Biochemist: The target is a LysR family transcriptional regulator from Bacilli, possibly just one domain: MELRTLRYFCTVAEEHAISKAATVLNITQPTLSRQMHDLELELGVELFYRENKGIMLTEEGIFLKIEQNRYCH

The starting design is an 88-residue minibinder: SPVFDQVVKVLEALIPLAENEELKSLLKNFADAVKNGITFSQLSEIEKNLREFAEKNKDDEDSGLIVAVALYMVFLTDRELKRIAAAQ

Computed backbone of the complex, before any changes:
């Protein structure tokens, strides 16, 4: 687990979309998507789920977003 | 418990990321408590200490990210303790 991956999740949670977060972070969407998947594996939880129009936060993802919002800029 | 094993695994992965020695000690204490059969009272104190640390160190974003993950581990541990208690 790396601090960079946690910072990426903070940005994804702020932007509400992986594609938008990838633009903000100046990395490719496939790269960011892979980093988020690796984070899910390391935590042993799903942070995102697929919906018809994109990716949404799970209850676990919302919990982590809320706690990170208290401490990230 | 597979849940407790996962909690310990995550906490041990967070420890080397923590440069702040107080945070490193909090994470080690949490992991050790889970390994040794954590109680609800110990978990409540661990959560309190993690939140107090984060409030004192709001300007340290890296510590804040680590604390957020540790607080998720508190949530998972609390849920597992409740599941075990309900099964008895």
């Amino acid at each position: 687990m790396e601090l960079r991956t946690l910072r990426y999740f903070c940005t994804v949670a702020e932007e509400h979309a992986i594609s938008k977060a990838a633009t903000v972070l100046n990395i490719t969407q496939p790269t960011l998507s892979r980093q988020m998947h690796d984070l899910e594996l390391e935590l042993g939880v799903e942070l995102f789920y697929r919906e018809n129009k994109g990716i949404m936060l799970t209850e676990e993802g919302i919990f982590l977003k809320i706690e990170q919002n208290r401490y990230c800029h | 418990s597979p849940v407790f094993d996962q909690v310990v695994k995550v906490l041990e992965a967070l420890i080397p990321l923590a440069e702040n020695e107080e945070l490193k000690s909090l994470l080690k204490n949490f992991a050790d408590a889970v390994k040794n059969g954590i109680t609800f009272s110990q978990l409540s104190e661990i959560e309190k200490n993690l939140r107090e640390f984060a409030e004192k160190n709001k300007d340290d974003e890296d510590s804040g990210l680590i604390v957020a993950v540790a607080l998720y581990m508190v949530f998972l541990t609390d849920r597992e303790l409740k599941r075990i208690a309900a099964a008895q």

How does it sit?

Structural biologist: All structures and outcomes here are computed predictions, with nothing measured at the bench. The binder's helix 4 lays Leu65, Ala68, Val69, Tyr72 and Phe75 across a target surface that includes Leu6, Phe63 and Gln68, while helix 1 reaches the target's Leu43 and N-terminus. Binder Asp62 and Arg51 form salt bridges with target Arg7 and Glu67, respectively.

Biochemist: What do D62E and L71V do together in helix 4?

Structural biologist: The design scores level with the start, which remains the running best. The longer Glu62 keeps the contact with target Leu3 and the bridge to Arg7. Binder Val71 still meets target Glu67 but trades Tyr71 for Phe63.

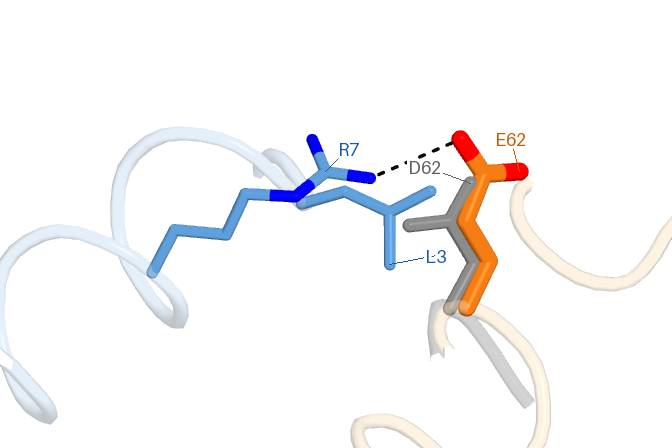
D62E beside target Leu3 and Arg7, with the old side chain gray, the new one orange and target residues blue. Here and below, any dashes link polar atoms that lie close in one sampled model; the text counts only contacts that most of the models share.

Biochemist: And F75I, farther along that helix?

Structural biologist: Predicted affinity holds steady, and the change is not kept. Isoleucine rests against target Phe63 as phenylalanine does, suggesting that this contact needs no aromatic ring on the binder.

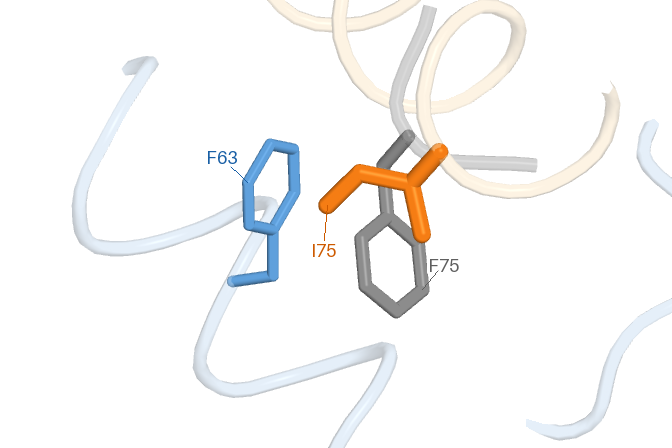
F75I beside target Phe63.

Biochemist: What about V10Q in helix 1?

Structural biologist: Computed binding goes down. Glutamine retains valine's contact with target Leu43 and hydrogen-bonds to the Glu42 backbone, but binder Gln6 loses target Leu43, and binder Leu17 loses target Glu2. A longer, polar side chain may unsettle the surrounding packing.

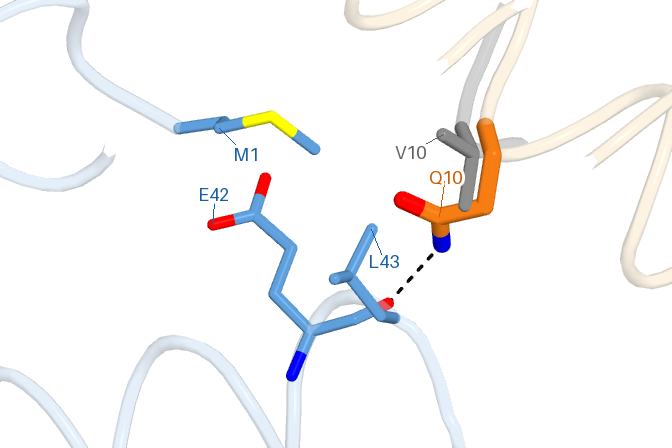
V10Q with target Met1, Glu42 and Leu43.

Biochemist: How does E55N in helix 3 fare?

Structural biologist: It scores about the same, so the start stays. Both side chains merely graze target Tyr71, which may be why removing the charge matters little.

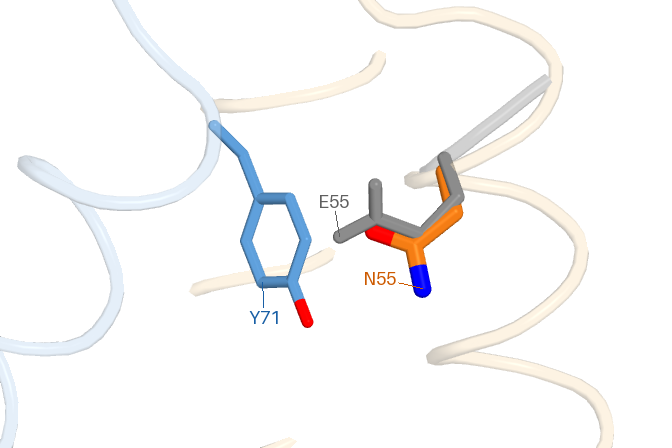
E55N near target Tyr71.

Biochemist: And E61D in helix 4?

Structural biologist: Predicted affinity rises, making this the running best. Glutamate only brushes target Cys72 and His73, whereas aspartate settles against Cys72 and hydrogen-bonds to the His73 backbone. The shorter side chain seems to position the same charge better.

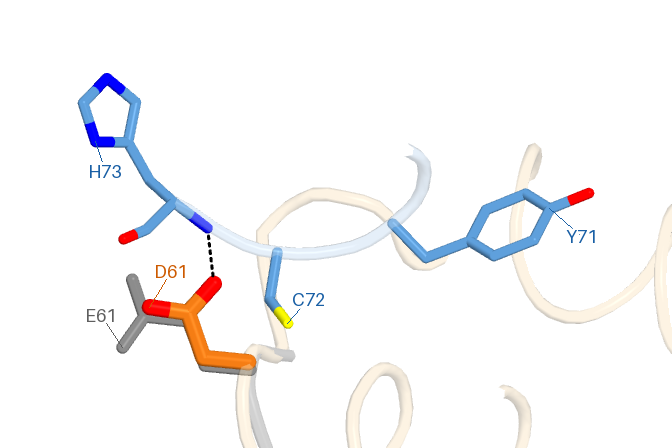
E61D with target Tyr71, Cys72 and His73.

Biochemist: With Asp61 carried forward, what does V69I do?

Structural biologist: It is computed to be unfavorable. Valine in this helix 4 position touches target Leu6, and isoleucine also reaches Leu43 and Leu64. Those added hydrophobic contacts don't explain the drop, though crowding is possible.

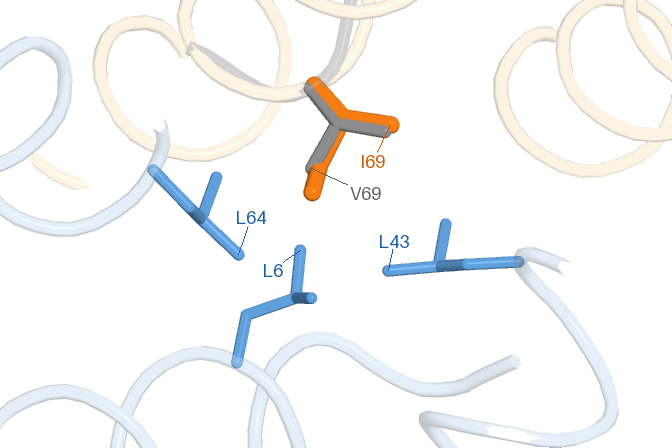
V69I among target Leu6, Leu43 and Leu64.

Biochemist: What about pairing D62E with L65Q?

Structural biologist: The pair scores below the running best. Binder Gln65 retains target Leu6, Gln68 and Cys72 and adds a hydrogen bond to Gln68, but both changed residues lose target Arg7, salt bridge included. Since D62E is tolerated alongside L71V, I suspect the polar replacement for leucine, though it is not tested alone.

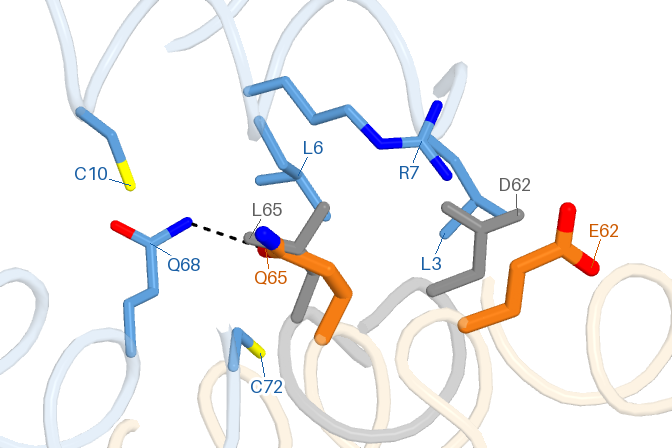
L65Q and D62E with target Leu3, Leu6, Arg7, Gln68 and Cys72.

Biochemist: And E21P in helix 2 with K58R in a loop?

Structural biologist: Computed binding is essentially unchanged, and neither is kept. Binder position 21 has no lasting target contact either way. Lys58 skims target Tyr71, while arginine makes backbone-mediated hydrogen bonds with target Arg70 and His73, to no evident benefit.

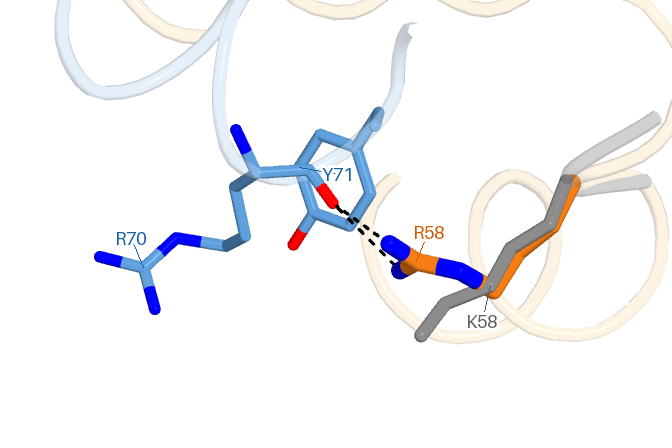
K58R near target Arg70 and Tyr71.

Biochemist: What happens with D62I and F75W?

Structural biologist: Together they are predicted to destabilize the complex. Binder Ile62 still touches target Leu3 but has no charge to pair with Arg7. Binder Trp75 keeps target Phe63 and adds Glu60, which also gains a bridge to binder Arg79. The lost bridge may outweigh these gains, but either change could be responsible.

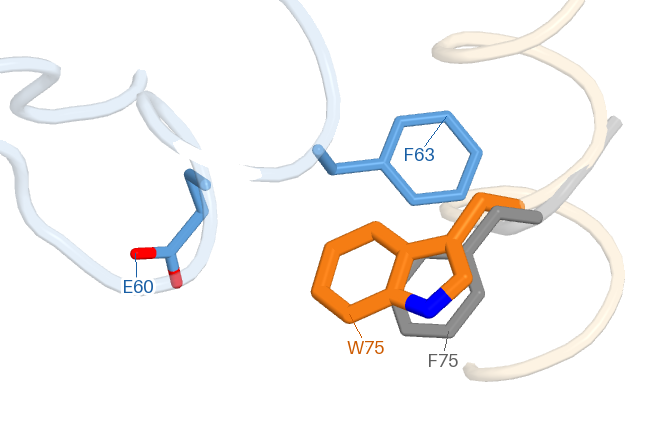
F75W beside target Glu60 and Phe63.

Biochemist: And D62Q with I66W, both in helix 4?

Structural biologist: Predicted affinity falls steeply. Neutral Gln62 loses the bridge to target Arg7. Binder Trp66 spreads beyond isoleucine's partner, target Leu3, onto Met1 and Leu6, while binder Leu17 loses target Met1 and Leu3. Despite new contacts elsewhere, the bulky ring may disturb helix 1, compounding the missing charge.

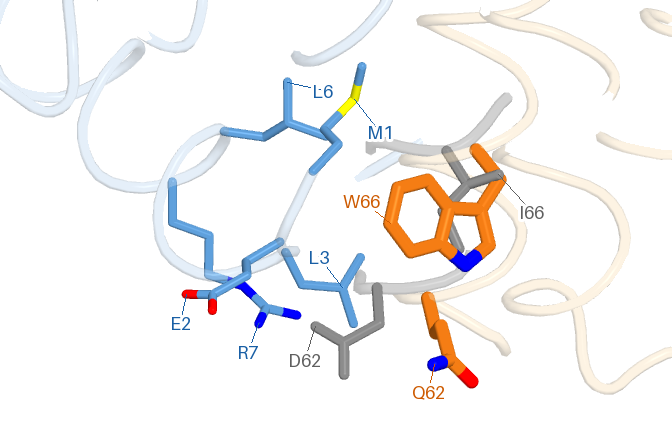
I66W and D62Q with target Met1, Leu3, Leu6 and Arg7.

Biochemist: What does R51Y do in helix 3?

Structural biologist: Computed binding goes down. Arginine bridges to target Glu67 and hydrogen-bonds to Tyr71, whereas tyrosine hardly reaches either. Binder Leu71 also loses target Tyr71. Arginine's interactions appear worth the cost of lying near the target's positive Arg70.

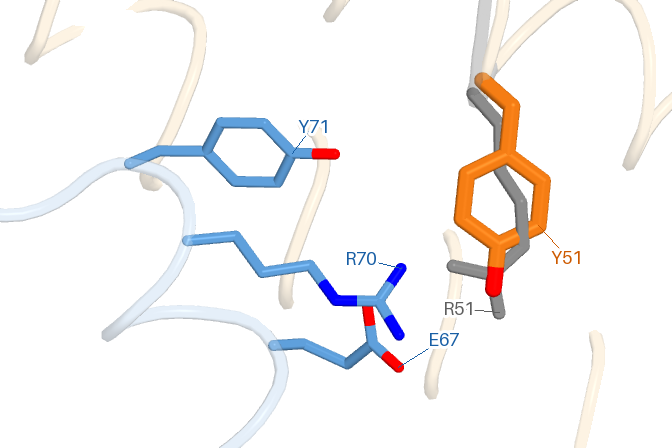
R51Y with target Glu67, Arg70 and Tyr71.

Biochemist: How about A68Y in helix 4?

Structural biologist: It scores far below the running best. Alanine fits against target Glu67 and Gln68. Tyrosine also reaches target Cys10, Leu64, Tyr71 and Cys72, but the binder shifts, losing its hydrogen bonds to the backbone of target Glu42 and His73. The ring probably cannot fit the original arrangement.

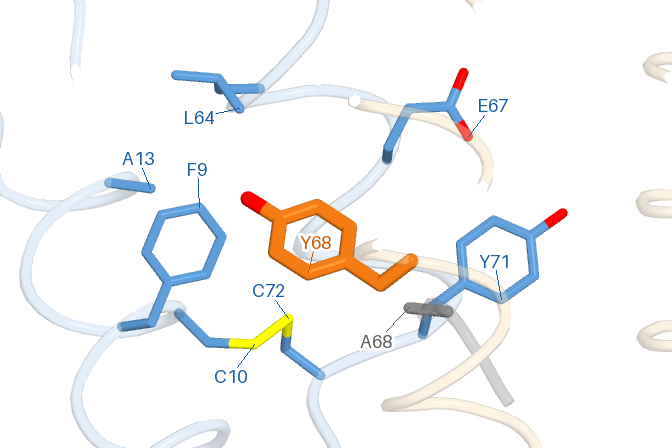
A68Y among target Cys10, Leu64, Glu67, Tyr71 and Cys72.

Biochemist: And A68R at the same position?

Structural biologist: That is computed to be strongly unfavorable. Arginine makes only glancing contacts in place of alanine's close fit. The binder's hydrogen bonds to target Tyr71 and His73 disappear, and binder Leu65 loses target Gln68. With two chemically different large residues faring so poorly, space is the likely constraint.

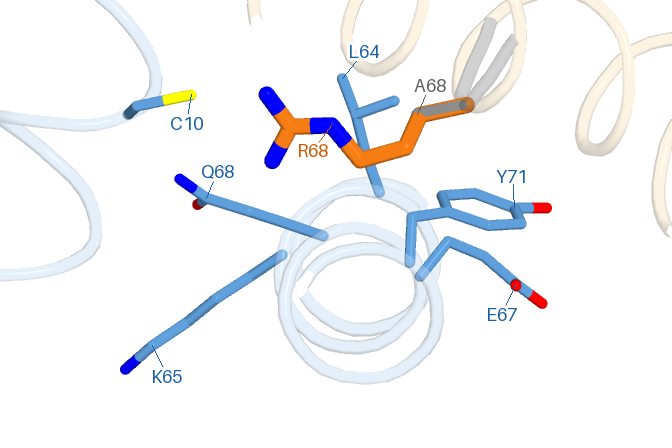
A68R with target Cys10, Leu64, Lys65 and Gln68.

Biochemist: What about D61E with Y72L in helix 4?

Structural biologist: Predicted affinity rises sharply, and this becomes the running best. The restored Glu61 touches target Cys72 without the His73 hydrogen bond. Binder Leu72 keeps target Glu60 and Phe63 but gives up Val45, which binder Leu76 now meets. Binder Leu71 gains target Phe63, and binder Phe75 gains target Glu59. The smaller leucine may let the helix settle closer.

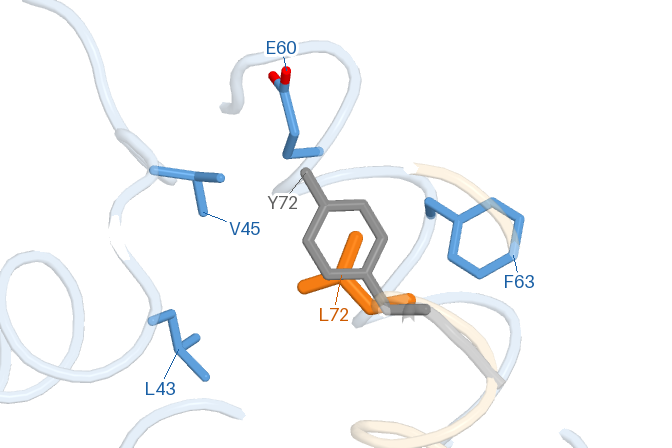
Y72L with target Leu43, Val45, Glu60 and Phe63.

Biochemist: From that design, what does L14F do in helix 1?

Structural biologist: It scores on a par with the running best and is not kept. Leucine just brushes target Met1, while phenylalanine lies against Met1, Leu6 and Leu43. Binder Leu65 loses target Leu3, perhaps offsetting the gain.

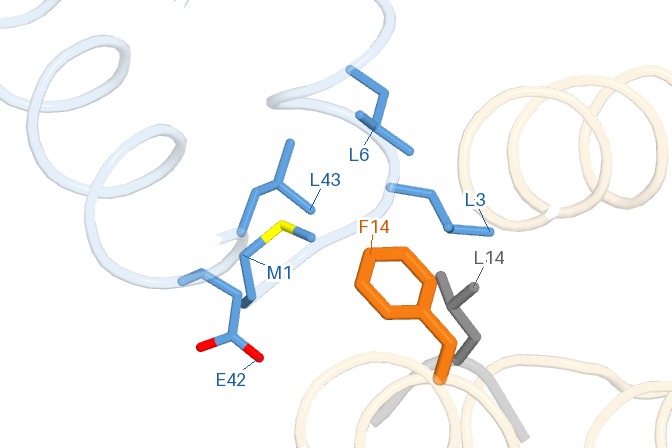
L14F among target Met1, Leu3, Leu6 and Leu43.

Biochemist: And L76Y with R79A in helix 4?

Structural biologist: The pair is predicted to destabilize the complex. Binder Tyr76 keeps target Val45 and hydrogen-bonds to Glu60, but alanine removes arginine's bridges to target Glu59 and Glu60. Binder Phe75 and Leu65 also lose target Glu59 and Leu3, respectively. Leaving the acidic patch without a positive partner is a plausible cause, though the two changes cannot be separated.

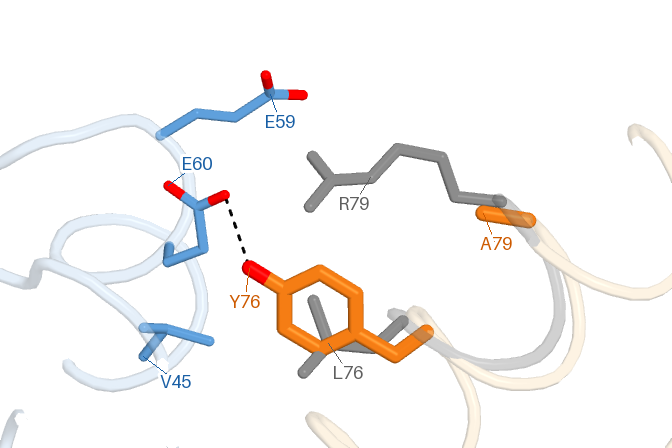
L76Y and R79A with target Val45, Glu59 and Glu60.

Biochemist: What does Q6G do in helix 1?

Structural biologist: Computed binding hardly moves, and the running best stands. Glycine gives up glutamine's hydrogen bond to the target's Glu42 backbone and its contacts with Leu43 and Gly44, so these appear dispensable.

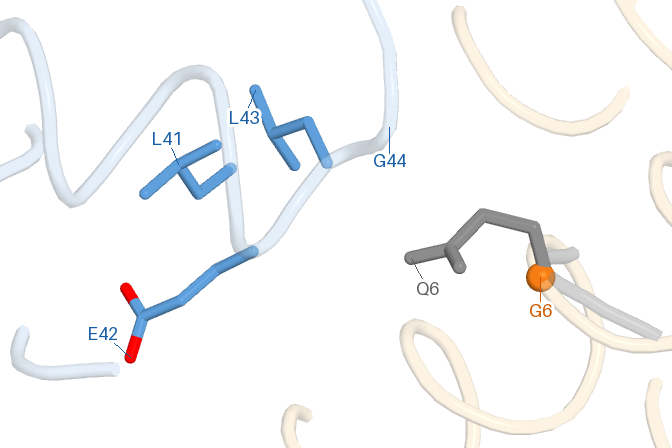
Q6G near target Glu42, Leu43 and Gly44.

Biochemist: Which design is best overall?

Structural biologist: The one produced by D61E with Y72L: SPVFDQVVKVLEALIPLAENEELKSLLKNFADAVKNGITFSQLSEIEKNLREFAEKNKDDEDSGLIVAVALLMVFLTDRELKRIAAAQ

It scores far above the start, with a confidently predicted interface. Because binder position 61 is back to glutamate, Y72L is the only difference and earns the credit for that gain.

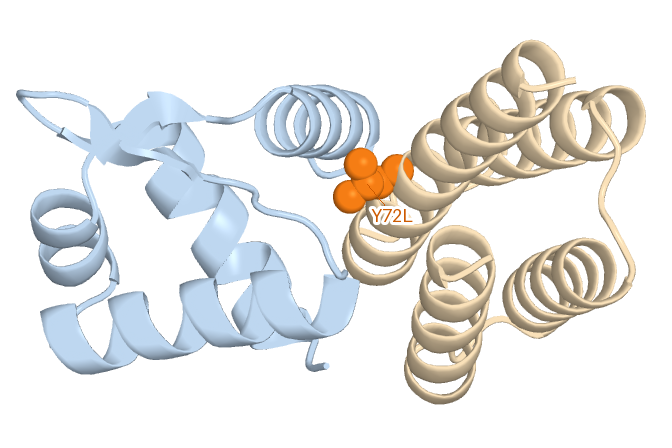
The whole final complex, with the target pale blue, the binder pale orange and the Y72L side chain as orange spheres.

Biochemist: So what does this target want from a binder?

Structural biologist: The predictions favor a hydrophobic helix 4 face with carefully sized side chains: leucine over tyrosine at 72 against target Phe63, little alanine at 68, and valine over isoleucine at 69. Binder position 75 accepts phenylalanine or isoleucine. Keeping the binder's Leu65, Ile66 and Leu76 looks prudent, though that evidence comes from paired changes.

Around this face they favor complementary charges: binder Arg51 for target Glu67 and, less certainly, an acid at 62 for target Arg7 and arginine at 79 for target Glu59 and Glu60. Binder Asp61 is favored alongside Tyr72 but is untested with Leu72.

They argue against bulk at binder position 68 and probably 66, glutamine in place of the binder's Val10, and giving up those salt bridges. Extra contacts alone do not reliably raise predicted affinity, especially when neighboring residues lose theirs.